Engineer: What is the target?

Analyst: A DUF465 domain-containing protein from Aeromonadaceae, possibly one domain of a longer chain. DUF marks a domain of unknown function. The binder is a 70-residue helical minibinder.

Target sequence: MTHTLAEEFPEHAEHITALKLNDEEFARLAREYHKVNHEIEGLEACNLPISDAEFESLKLRRLELKEQIYKGWFNGRG

Starting binder sequence: QSLREAFEALFEKYEDLIDDDEEARRRFIEEARRSLTGERGRRIAEIIEKLLNAGMPAEAMKRHLLDAFQ

Modelled complex:
């Protein structure tokens, strides 16, 4: 699998496992991210017949989840 | 013109200013809301604002957005 949270946020990779175990909201968002990412990669690998708009919507949802995770736990403003 | 092309043209205009100039960042966000049209464009412009307001460096923000355009 590519696009793991550790790959997307390498500066925070060492903390992701602890966050998944100890923070319920982070764990919820991380599970949702994994589901969406798995779906995108499955569609890419199988070349399944969905519209370009549907595929783009999944990629946008993946980006939205990254934004929520960054804002909540990886925020650069302190 | 695609959303990706619109974003890249806008980003190039503000690239060197976003991280160091609050006025330039606000103008970039405003222009993104105008330039990125449609429902998908509006959602992307909202994400740009949220990422920059959360302190993501401009180059990292671009990298994450380009992932969504592929």
């Amino acid at each position: 699998m590519t696009h793991t949270l550790a790959e997307e946020f390498p500066e925070h990779a060492e903390h992701i496992t602890a966050l998944k175990l100890n923070d319920e909201e982070f764990a919820r968002l991380a599970r949702e991210y994994h589901k969406v990412n798995h779906e995108i990669e499955g569609l890419e690998a199988c070349n399944l017949p969905i519209s370009d708009a549907e595929f783009e919507s999944l990629k946008l949802r993946r980006l939205e989840l990254k934004e929520q995770i960054y804002k909540g736990w990886f925020n650069g403003r302190g | 013109q695609s959303l990706r092309e619109a974003f890249e043209a806008l980003f190039e205009k503000y690239e060197d200013l976003i991280d160091d100039d609050e006025e330039a960042r606000r103008r970039f966000i405003e222009e993104a809301r105008r330039s990125l049209t449609g429902e998908r464009g509006r959602r992307i412009a909202e994400i740009i604002e949220k990422l920059l307001n959360a302190g993501m460096p401009a180059e990292a923000m671009k990298r994450h957005l380009l992932d969504a355009f592929q």

Engineer: Where does the binder sit?

Analyst: Mostly along a target helix running from Ala53 to Lys71, with Glu8 and the loop residues His3, Phe9, Asn75, Gly76 and Arg77 at the edges. That surface mixes greasy Leu60 and Leu63 with acidic Glu56, Glu64 and Glu67 and basic Lys59, Arg62 and Lys66. The binder's third helix covers much of it, and its fourth helix covers the rest. Every structure here is computed, and so is every verdict: "better" or "worse" means predicted interface quality, with no laboratory evidence behind it.

Engineer: Trial 1 pairs asparagine 53 to aspartate with aspartate 67 to glutamate. Hypothetically, would these mutations make this binder worse at binding the target, or better?

Analyst: Neither, by prediction, so the starting design stays the reference. Binder residue 53 holds target Arg77 through its backbone, and that bond survives the new side chain. At 67, aspartate bonds to target His3 and forms salt bridges with Arg62 and Lys66. Glutamate keeps His3 and Lys66 but loses Arg62. The charge is unchanged, which probably explains the small effect.

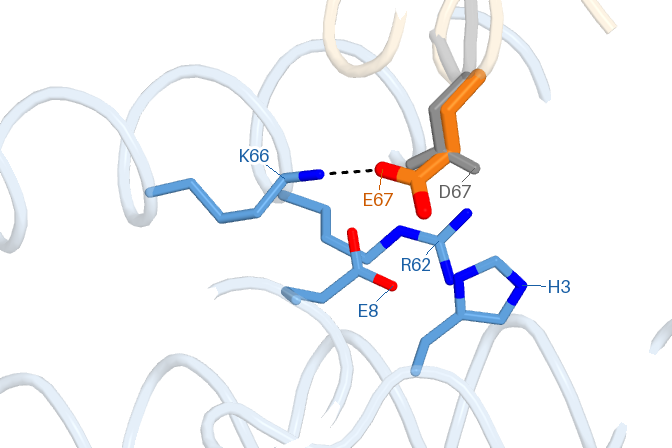
Binder aspartate 67 to glutamate, old side chain gray and new one orange, with target His3, Glu8, Arg62 and Lys66 in blue. Dashes in these pictures mark polar contacts in a single prediction; the text follows the consensus of the predictions, so the two can differ.

Engineer: Trial 2 makes arginine 43 to asparagine and isoleucine 44 to threonine, both on helix 3. Could they cost the binder some of its grip on the target?

Analyst: Yes, the predicted grip loosens badly, and the reference stands. Arg43 lies along target Leu60 and forms a salt bridge with Glu64, while Ile44 only grazes Leu60. With both changed, the model finds no binding pose it can trust. Asparagine carries no charge to pair with Glu64, a likely part of the loss, but the two mutations can't be separated.

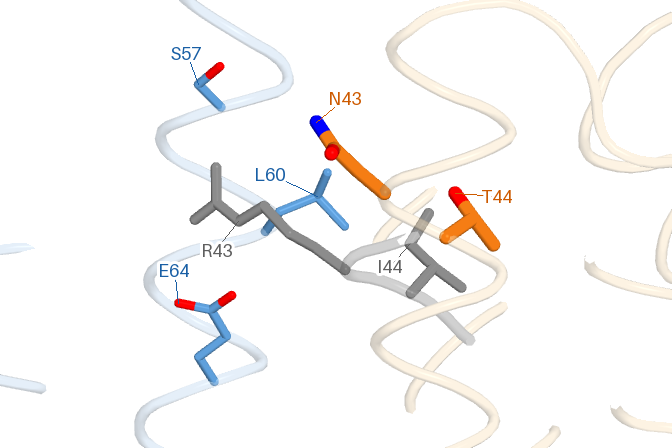
Binder arginine 43 to asparagine and isoleucine 44 to threonine, near target Ser57, Leu60 and Glu64.

Engineer: Trial 3 makes arginine 43 to threonine and leucine 51 to arginine. Is this binder a worse binder than the reference?

Analyst: Yes, it is predicted to bind far worse, and it is dropped. Threonine, like asparagine, can't replace the salt bridge from Arg43 to target Glu64. Leu51 rests against target Glu67, where an arginine might have paired by charge, yet no dependable pose emerges. Which mutation does the damage stays open.

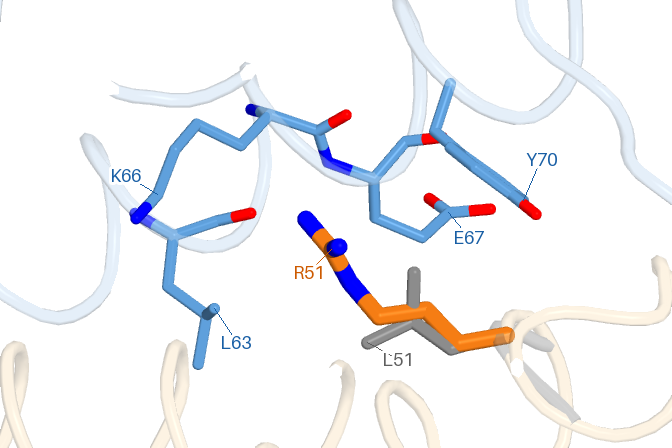
Binder leucine 51 to arginine, laid onto the earlier design's pose, near target Leu63, Lys66, Glu67 and Tyr70.

Engineer: Trial 4 makes isoleucine 47 to arginine and leucine 52 to tryptophan. Should I expect that to leave binding to the target intact, or change it?

Analyst: Change it, much for the worse by prediction, so the reference holds. Ile47 sits mid-helix against target Leu63, Glu64 and Glu67; Leu52 has no steady contact with the target. The modelled complex loses its defined pose. A charged side chain probably suits the greasy Leu63 poorly, though tryptophan 52 may share the blame.

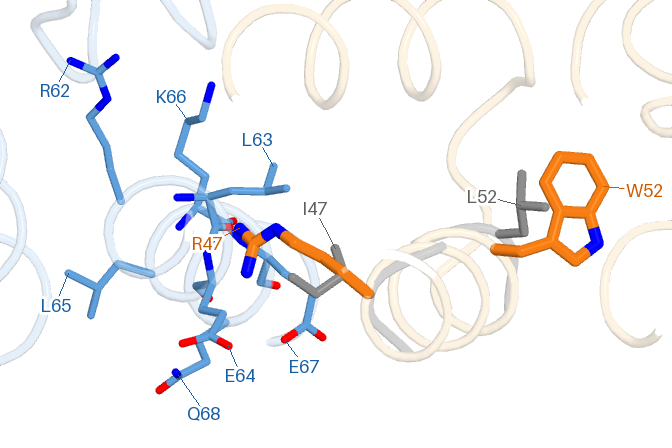
Binder isoleucine 47 to arginine and leucine 52 to tryptophan, laid onto the earlier design's pose, near target Leu63, Glu64 and Glu67.

Engineer: Trial 5 returns to that position with one mutation, isoleucine 47 to valine. Hypothetically, would it make this binder worse at binding the target, or better?

Analyst: Better, by prediction, and it becomes the new reference. Valine is one carbon smaller but still greasy, and it touches the same three target residues, Leu63, Glu64 and Glu67. Keeping the character of the side chain fits with keeping the interface; the contact list doesn't show where the gain comes from.

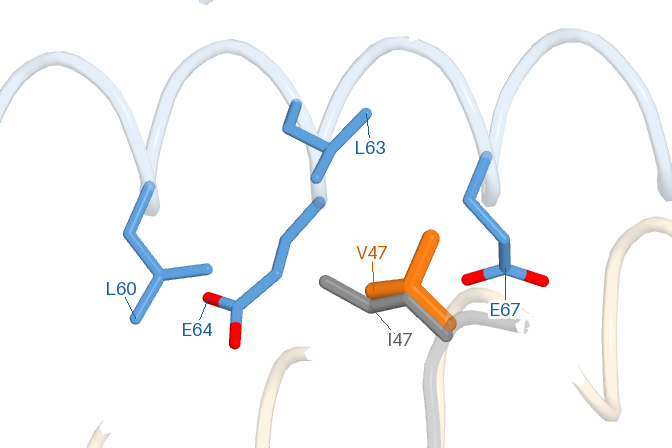
Binder isoleucine 47 to valine, near target Leu60, Leu63, Glu64 and Glu67.

Engineer: Trial 6 adds aspartate 20 to serine, in a loop, and asparagine 53 to glutamine. Could they cost the binder some of its grip on the target?

Analyst: No, the grip is predicted to tighten, and both mutations are carried forward. The contacts don't say why. Residue 20 has no steady contact with the target before or after, and residue 53 swaps its backbone bond to target Arg77 for a glancing touch. Neither mutation can be credited alone.

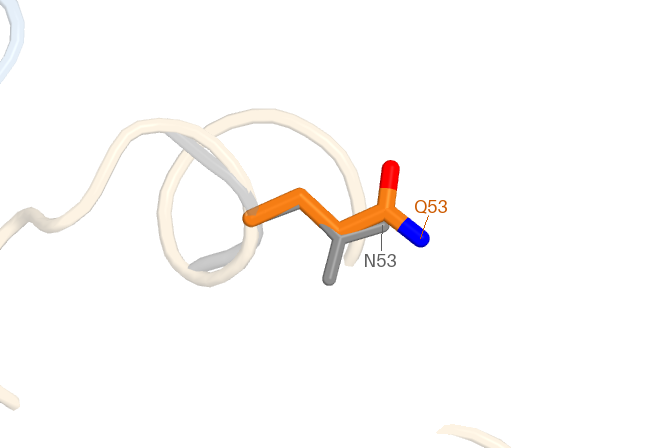
Binder asparagine 53 to glutamine, with no target residue close enough to be drawn.

Engineer: Trial 7 makes isoleucine 44 to leucine and leucine 65 to valine. Is this binder a worse binder than the reference?

Analyst: No, it is predicted to bind better, and it becomes the reference. Leu44 now lies firmly against target Leu60, which Ile44 only grazed. Val65, being smaller, gives up most of its contact with target Leu63. Nearby, Arg43 gains a hydrogen bond to target Ser57, while Leu51 loses Tyr70. The better greasy contact at Leu60 may outweigh the losses, but the pair was tried only together.

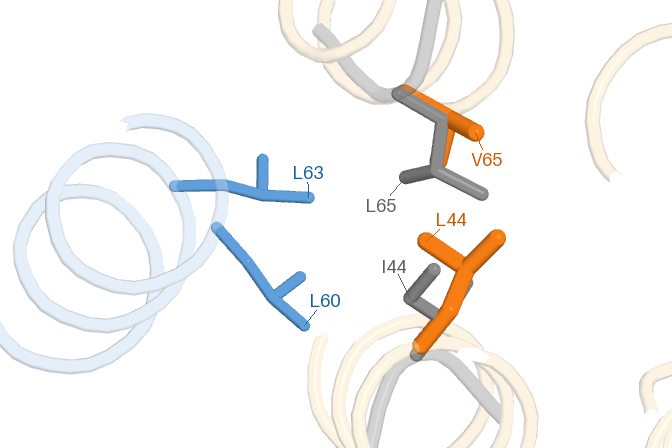
Binder isoleucine 44 to leucine and leucine 65 to valine, near target Leu60 and Leu63.

Engineer: Trial 8 is alanine 54 to glycine, near the end of helix 3. Should I expect it to leave binding to the target intact, or change it?

Analyst: Change it, for the worse by prediction, so the reference stays. Ala54 touches target Tyr70 and Lys71 and shares a backbone bond with Gly76. Glycine keeps that bond and adds a backbone bond to Tyr70, but it has no side chain to fill the space. Losing that small contact is the likely cost.

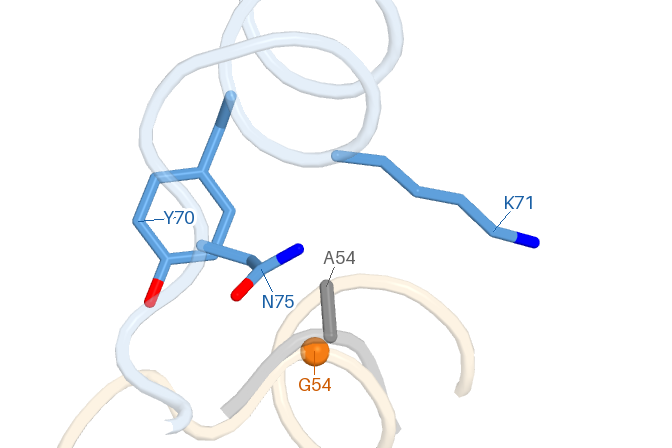
Binder alanine 54 to glycine, near target Tyr70, Lys71 and Asn75.

Engineer: Trial 9 combines leucine 51 to valine with aspartate 67 to glutamate. Hypothetically, would these make this binder worse at binding the target, or better?

Analyst: Much worse, by prediction, and neither is kept. The contacts don't account for it: Val51 still rests on target Glu67, and Glu67 of the binder still reaches target His3 and Lys66, losing only Arg62. The same change at 67 made little difference in trial 1, which casts some suspicion on valine 51, but that was a different pairing in an earlier design.

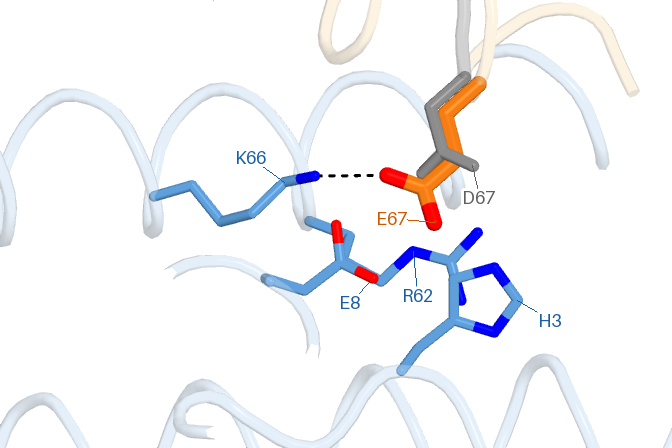
Binder aspartate 67 to glutamate, near target His3, Glu8, Arg62 and Lys66.

Engineer: Trial 10 puts glutamine at two places: valine 47 to glutamine and alanine 68 to glutamine. Could they cost the binder some of its grip on the target?

Analyst: Yes, a great deal of it by prediction, and the reference is unchanged. Val47 covers target Leu63, Glu64 and Glu67, and Ala68 brushes Lys59 and Leu63. With glutamine at both, no pose can be relied on. Polar side chains facing Leu63 are a plausible cause, without saying which matters more.

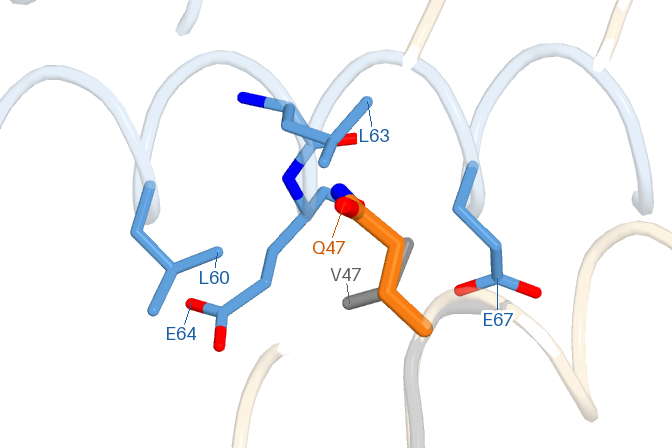
Binder valine 47 to glutamine, laid onto the earlier design's pose, near target Leu60, Leu63, Glu64 and Glu67.

Engineer: Trial 11 makes proline 57 to tryptophan and glutamine 70 to tryptophan, both in loops. Is this binder a worse binder than the reference?

Analyst: Yes, far worse by prediction, and it is set aside. Pro57 lightly touches target Tyr70, and Gln70 bonds to target Lys59 through its backbone. Two bulky aromatic rings leave the model without a settled pose. Size is the likely problem, though the pair can't be split.

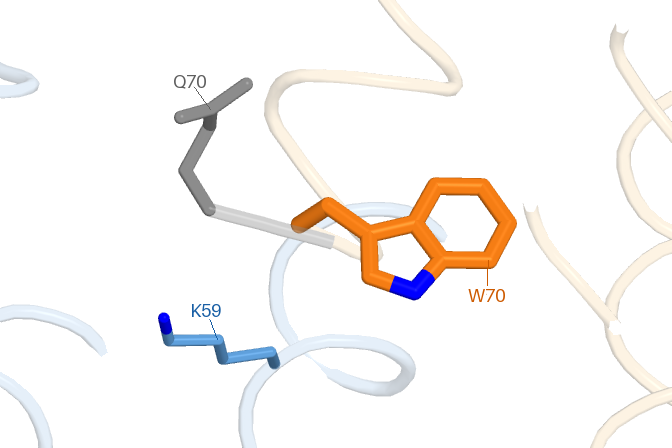
Binder glutamine 70 to tryptophan, laid onto the earlier design's pose, near target Lys59.

Engineer: Trial 12 is alanine 68 to valine, alone. Should I expect it to leave binding to the target intact, or change it?

Analyst: Change it, for the better by prediction, and valine 68 joins the reference. Ala68 only brushed target Lys59 and Leu63; valine settles against both and reaches Leu60 too. Arg40 also gains contact with Ser57 and Leu60. A slightly larger greasy side chain probably covers this greasy patch better.

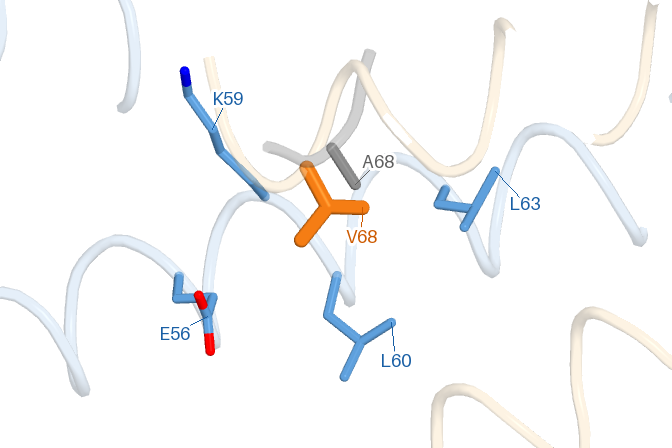
Binder alanine 68 to valine, near target Glu56, Lys59, Leu60 and Leu63.

Engineer: Trial 13 makes alanine 54 to leucine and histidine 64 to valine. Hypothetically, would these make this binder worse at binding the target, or better?

Analyst: Much worse, by prediction, so the reference stays. Leu54 touches more of the target, adding Glu67 and Asn75 to Tyr70 and Lys71, but the backbone bonds to Gly76 and Arg77 vanish. His64 had covered target Glu8, Phe9 and Lys66, with a hydrogen bond to Lys66; Val64 touches only Leu63. Valine can't make that hydrogen bond, and leucine may be too large at 54, but the shares are unknown.

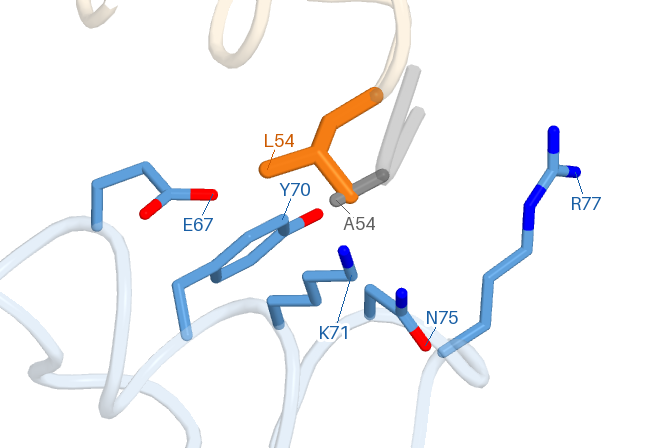
Binder alanine 54 to leucine, near target Glu67, Tyr70, Lys71, Asn75 and Arg77.

Engineer: Trial 14 moves to helix 1, with leucine 3 to valine. Could it cost the binder some of its grip on the target?

Analyst: No, the grip is predicted to stay about as before, and the reference is kept. Leu3 only skims target Glu56, and the shorter valine loses even that. With so little contact to begin with, a small effect is unsurprising.

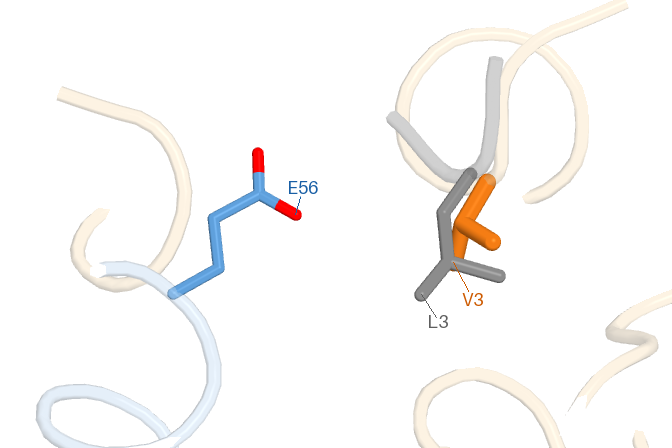
Binder leucine 3 to valine, near target Glu56.

Engineer: Trial 15 makes lysine 50 to asparagine and glutamine 70 to glutamate. Is this binder a worse binder than the reference?

Analyst: No, it is predicted to bind about the same, and neither mutation is carried forward. Lys50 lies against target Glu67; asparagine stays there and adds a hydrogen bond. Residue 70 keeps its backbone bond to target Lys59. Retained contacts at both places probably explain the even result.

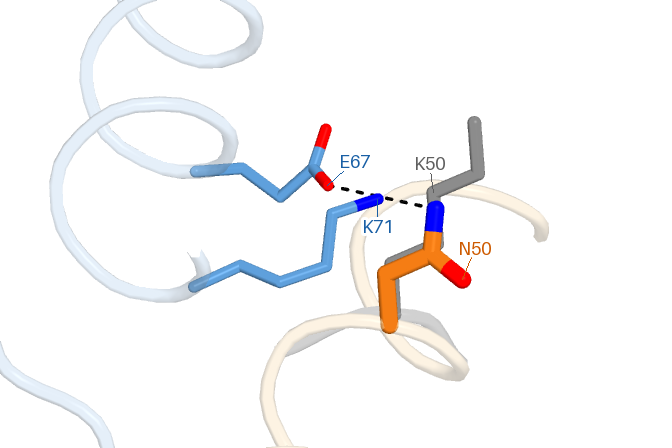
Binder lysine 50 to asparagine, near target Glu67 and Lys71.

Engineer: Trial 16 is aspartate 67 to leucine, which removes a charge. Should I expect it to leave binding to the target intact, or change it?

Analyst: Leave it about intact, by prediction; the reference doesn't move. Asp67 bonds to target His3 and forms a salt bridge with Arg62, but it also sits close to Glu8, which carries the same charge. Leucine gives up all of that and rests on His3. Losing an attraction and a repulsion together may roughly cancel.

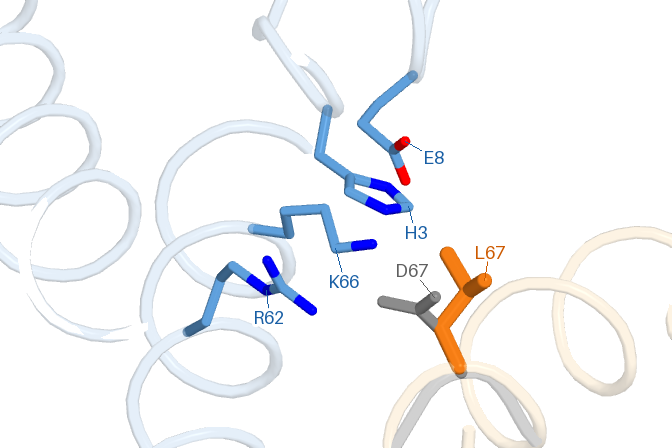
Binder aspartate 67 to leucine, near target His3, Glu8, Arg62 and Lys66.

Engineer: Trial 17 makes phenylalanine 69 to tyrosine and glutamine 70 to aspartate. Hypothetically, would these make this binder worse at binding the target, or better?

Analyst: Neither, to any clear degree, by prediction, and the reference remains. Tyrosine keeps the aromatic ring and still lies against target Glu56. Asp70 still bonds to Lys59 through its backbone, so a new side chain there leaves that contact in place.

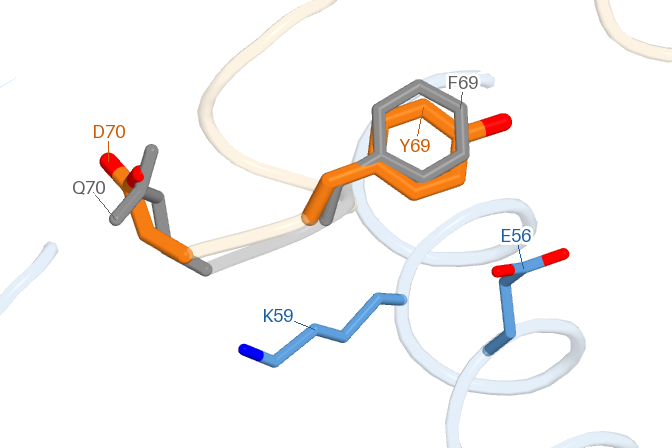
Binder phenylalanine 69 to tyrosine and glutamine 70 to aspartate, near target Glu56 and Lys59.

Engineer: Trial 18 is valine 68 to asparagine. Could it cost the binder some of its grip on the target?

Analyst: Yes, the grip is predicted to loosen, and valine stays. Asn68 still touches target Lys59 and Leu63 but loses Leu60. Nearby, His64 loses its packing against Lys66, and Asp67 its bond to His3. A polar side chain is probably a poor match for the leucines.

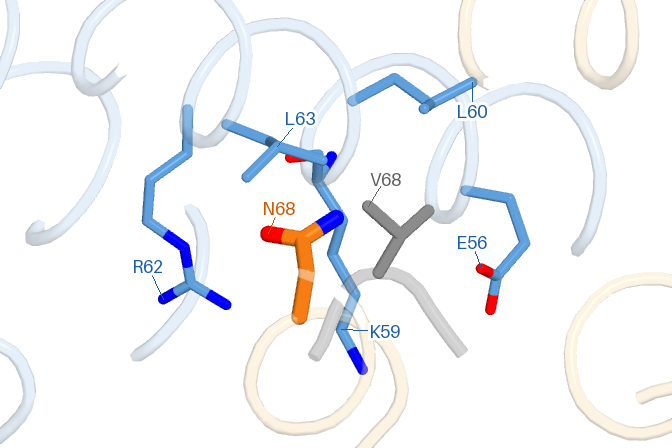
Binder valine 68 to asparagine, near target Glu56, Lys59, Leu60 and Leu63.

Engineer: Trial 19 is arginine 40 to histidine. Is this binder a worse binder than the reference?

Analyst: No, it is predicted to bind about the same, and arginine is retained. Arg40 covers target Ala53, Glu56, Ser57 and Leu60, with a salt bridge to Glu56. Histidine touches the same four and replaces the salt bridge with a hydrogen bond, which may be enough to compensate.

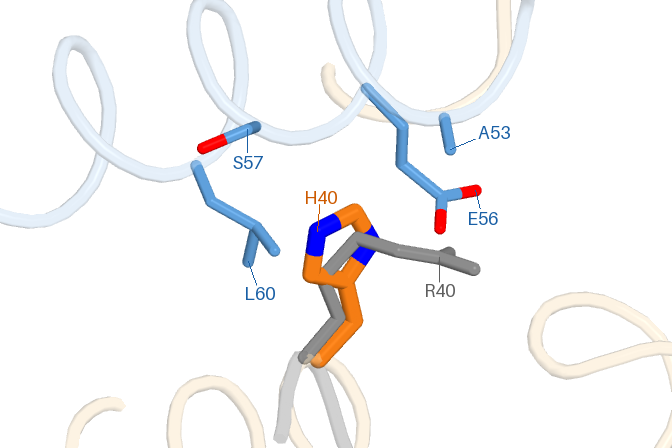
Binder arginine 40 to histidine, near target Ala53, Glu56, Ser57 and Leu60.

Engineer: Which design comes out on top?

Analyst: The reference set in trial 12. It carries serine 20, leucine 44, valine 47, glutamine 53, valine 65 and valine 68, and is predicted to bind far better than the starting design.

Final binder sequence: QSLREAFEALFEKYEDLIDSDEEARRRFIEEARRSLTGERGRRLAEVIEKLLQAGMPAEAMKRHVLDVFQ

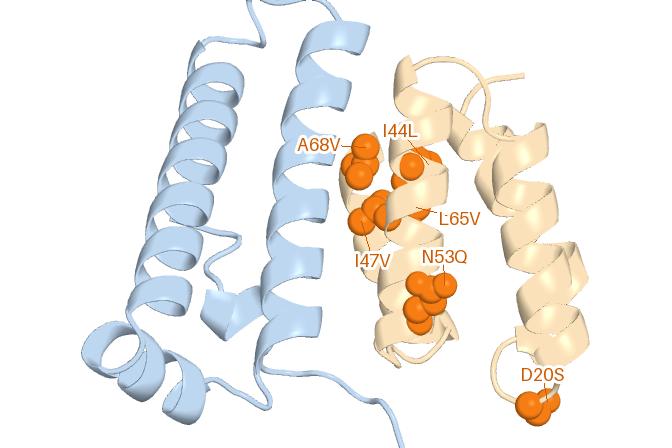
The whole final complex, target pale blue and binder pale orange, with the side chains that differ from the start as orange spheres.

Engineer: So what does this target want from a binder?

Analyst: The predictions favor compact, greasy side chains over target Leu60 and Leu63. Valine suits 68, where asparagine is worse, and valine suits 47, where arginine and glutamine appear only in failed pairs. Leucine at 44 looks helpful, though it arrived with valine 65.

Around that patch, they favor side chains that answer the target's charges. Arginine 43 faces Glu64, and both pairs that removed it fail. At 40, arginine or histidine serves Glu56. Histidine 64 reaches Glu8, Phe9 and Lys66, and is best kept, though its only replacement came with leucine 54.

At 54, alanine is favored: glycine is worse, and leucine fails in company. Leucine 51 also looks worth keeping, since arginine and valine there both belong to failed pairs. Positions 3 and 67 seem more forgiving, as does 70 for acidic side chains, but tryptophan at 57 and 70 together is best avoided. The gain that came with serine 20 and glutamine 53 remains unexplained, so it teaches no rule.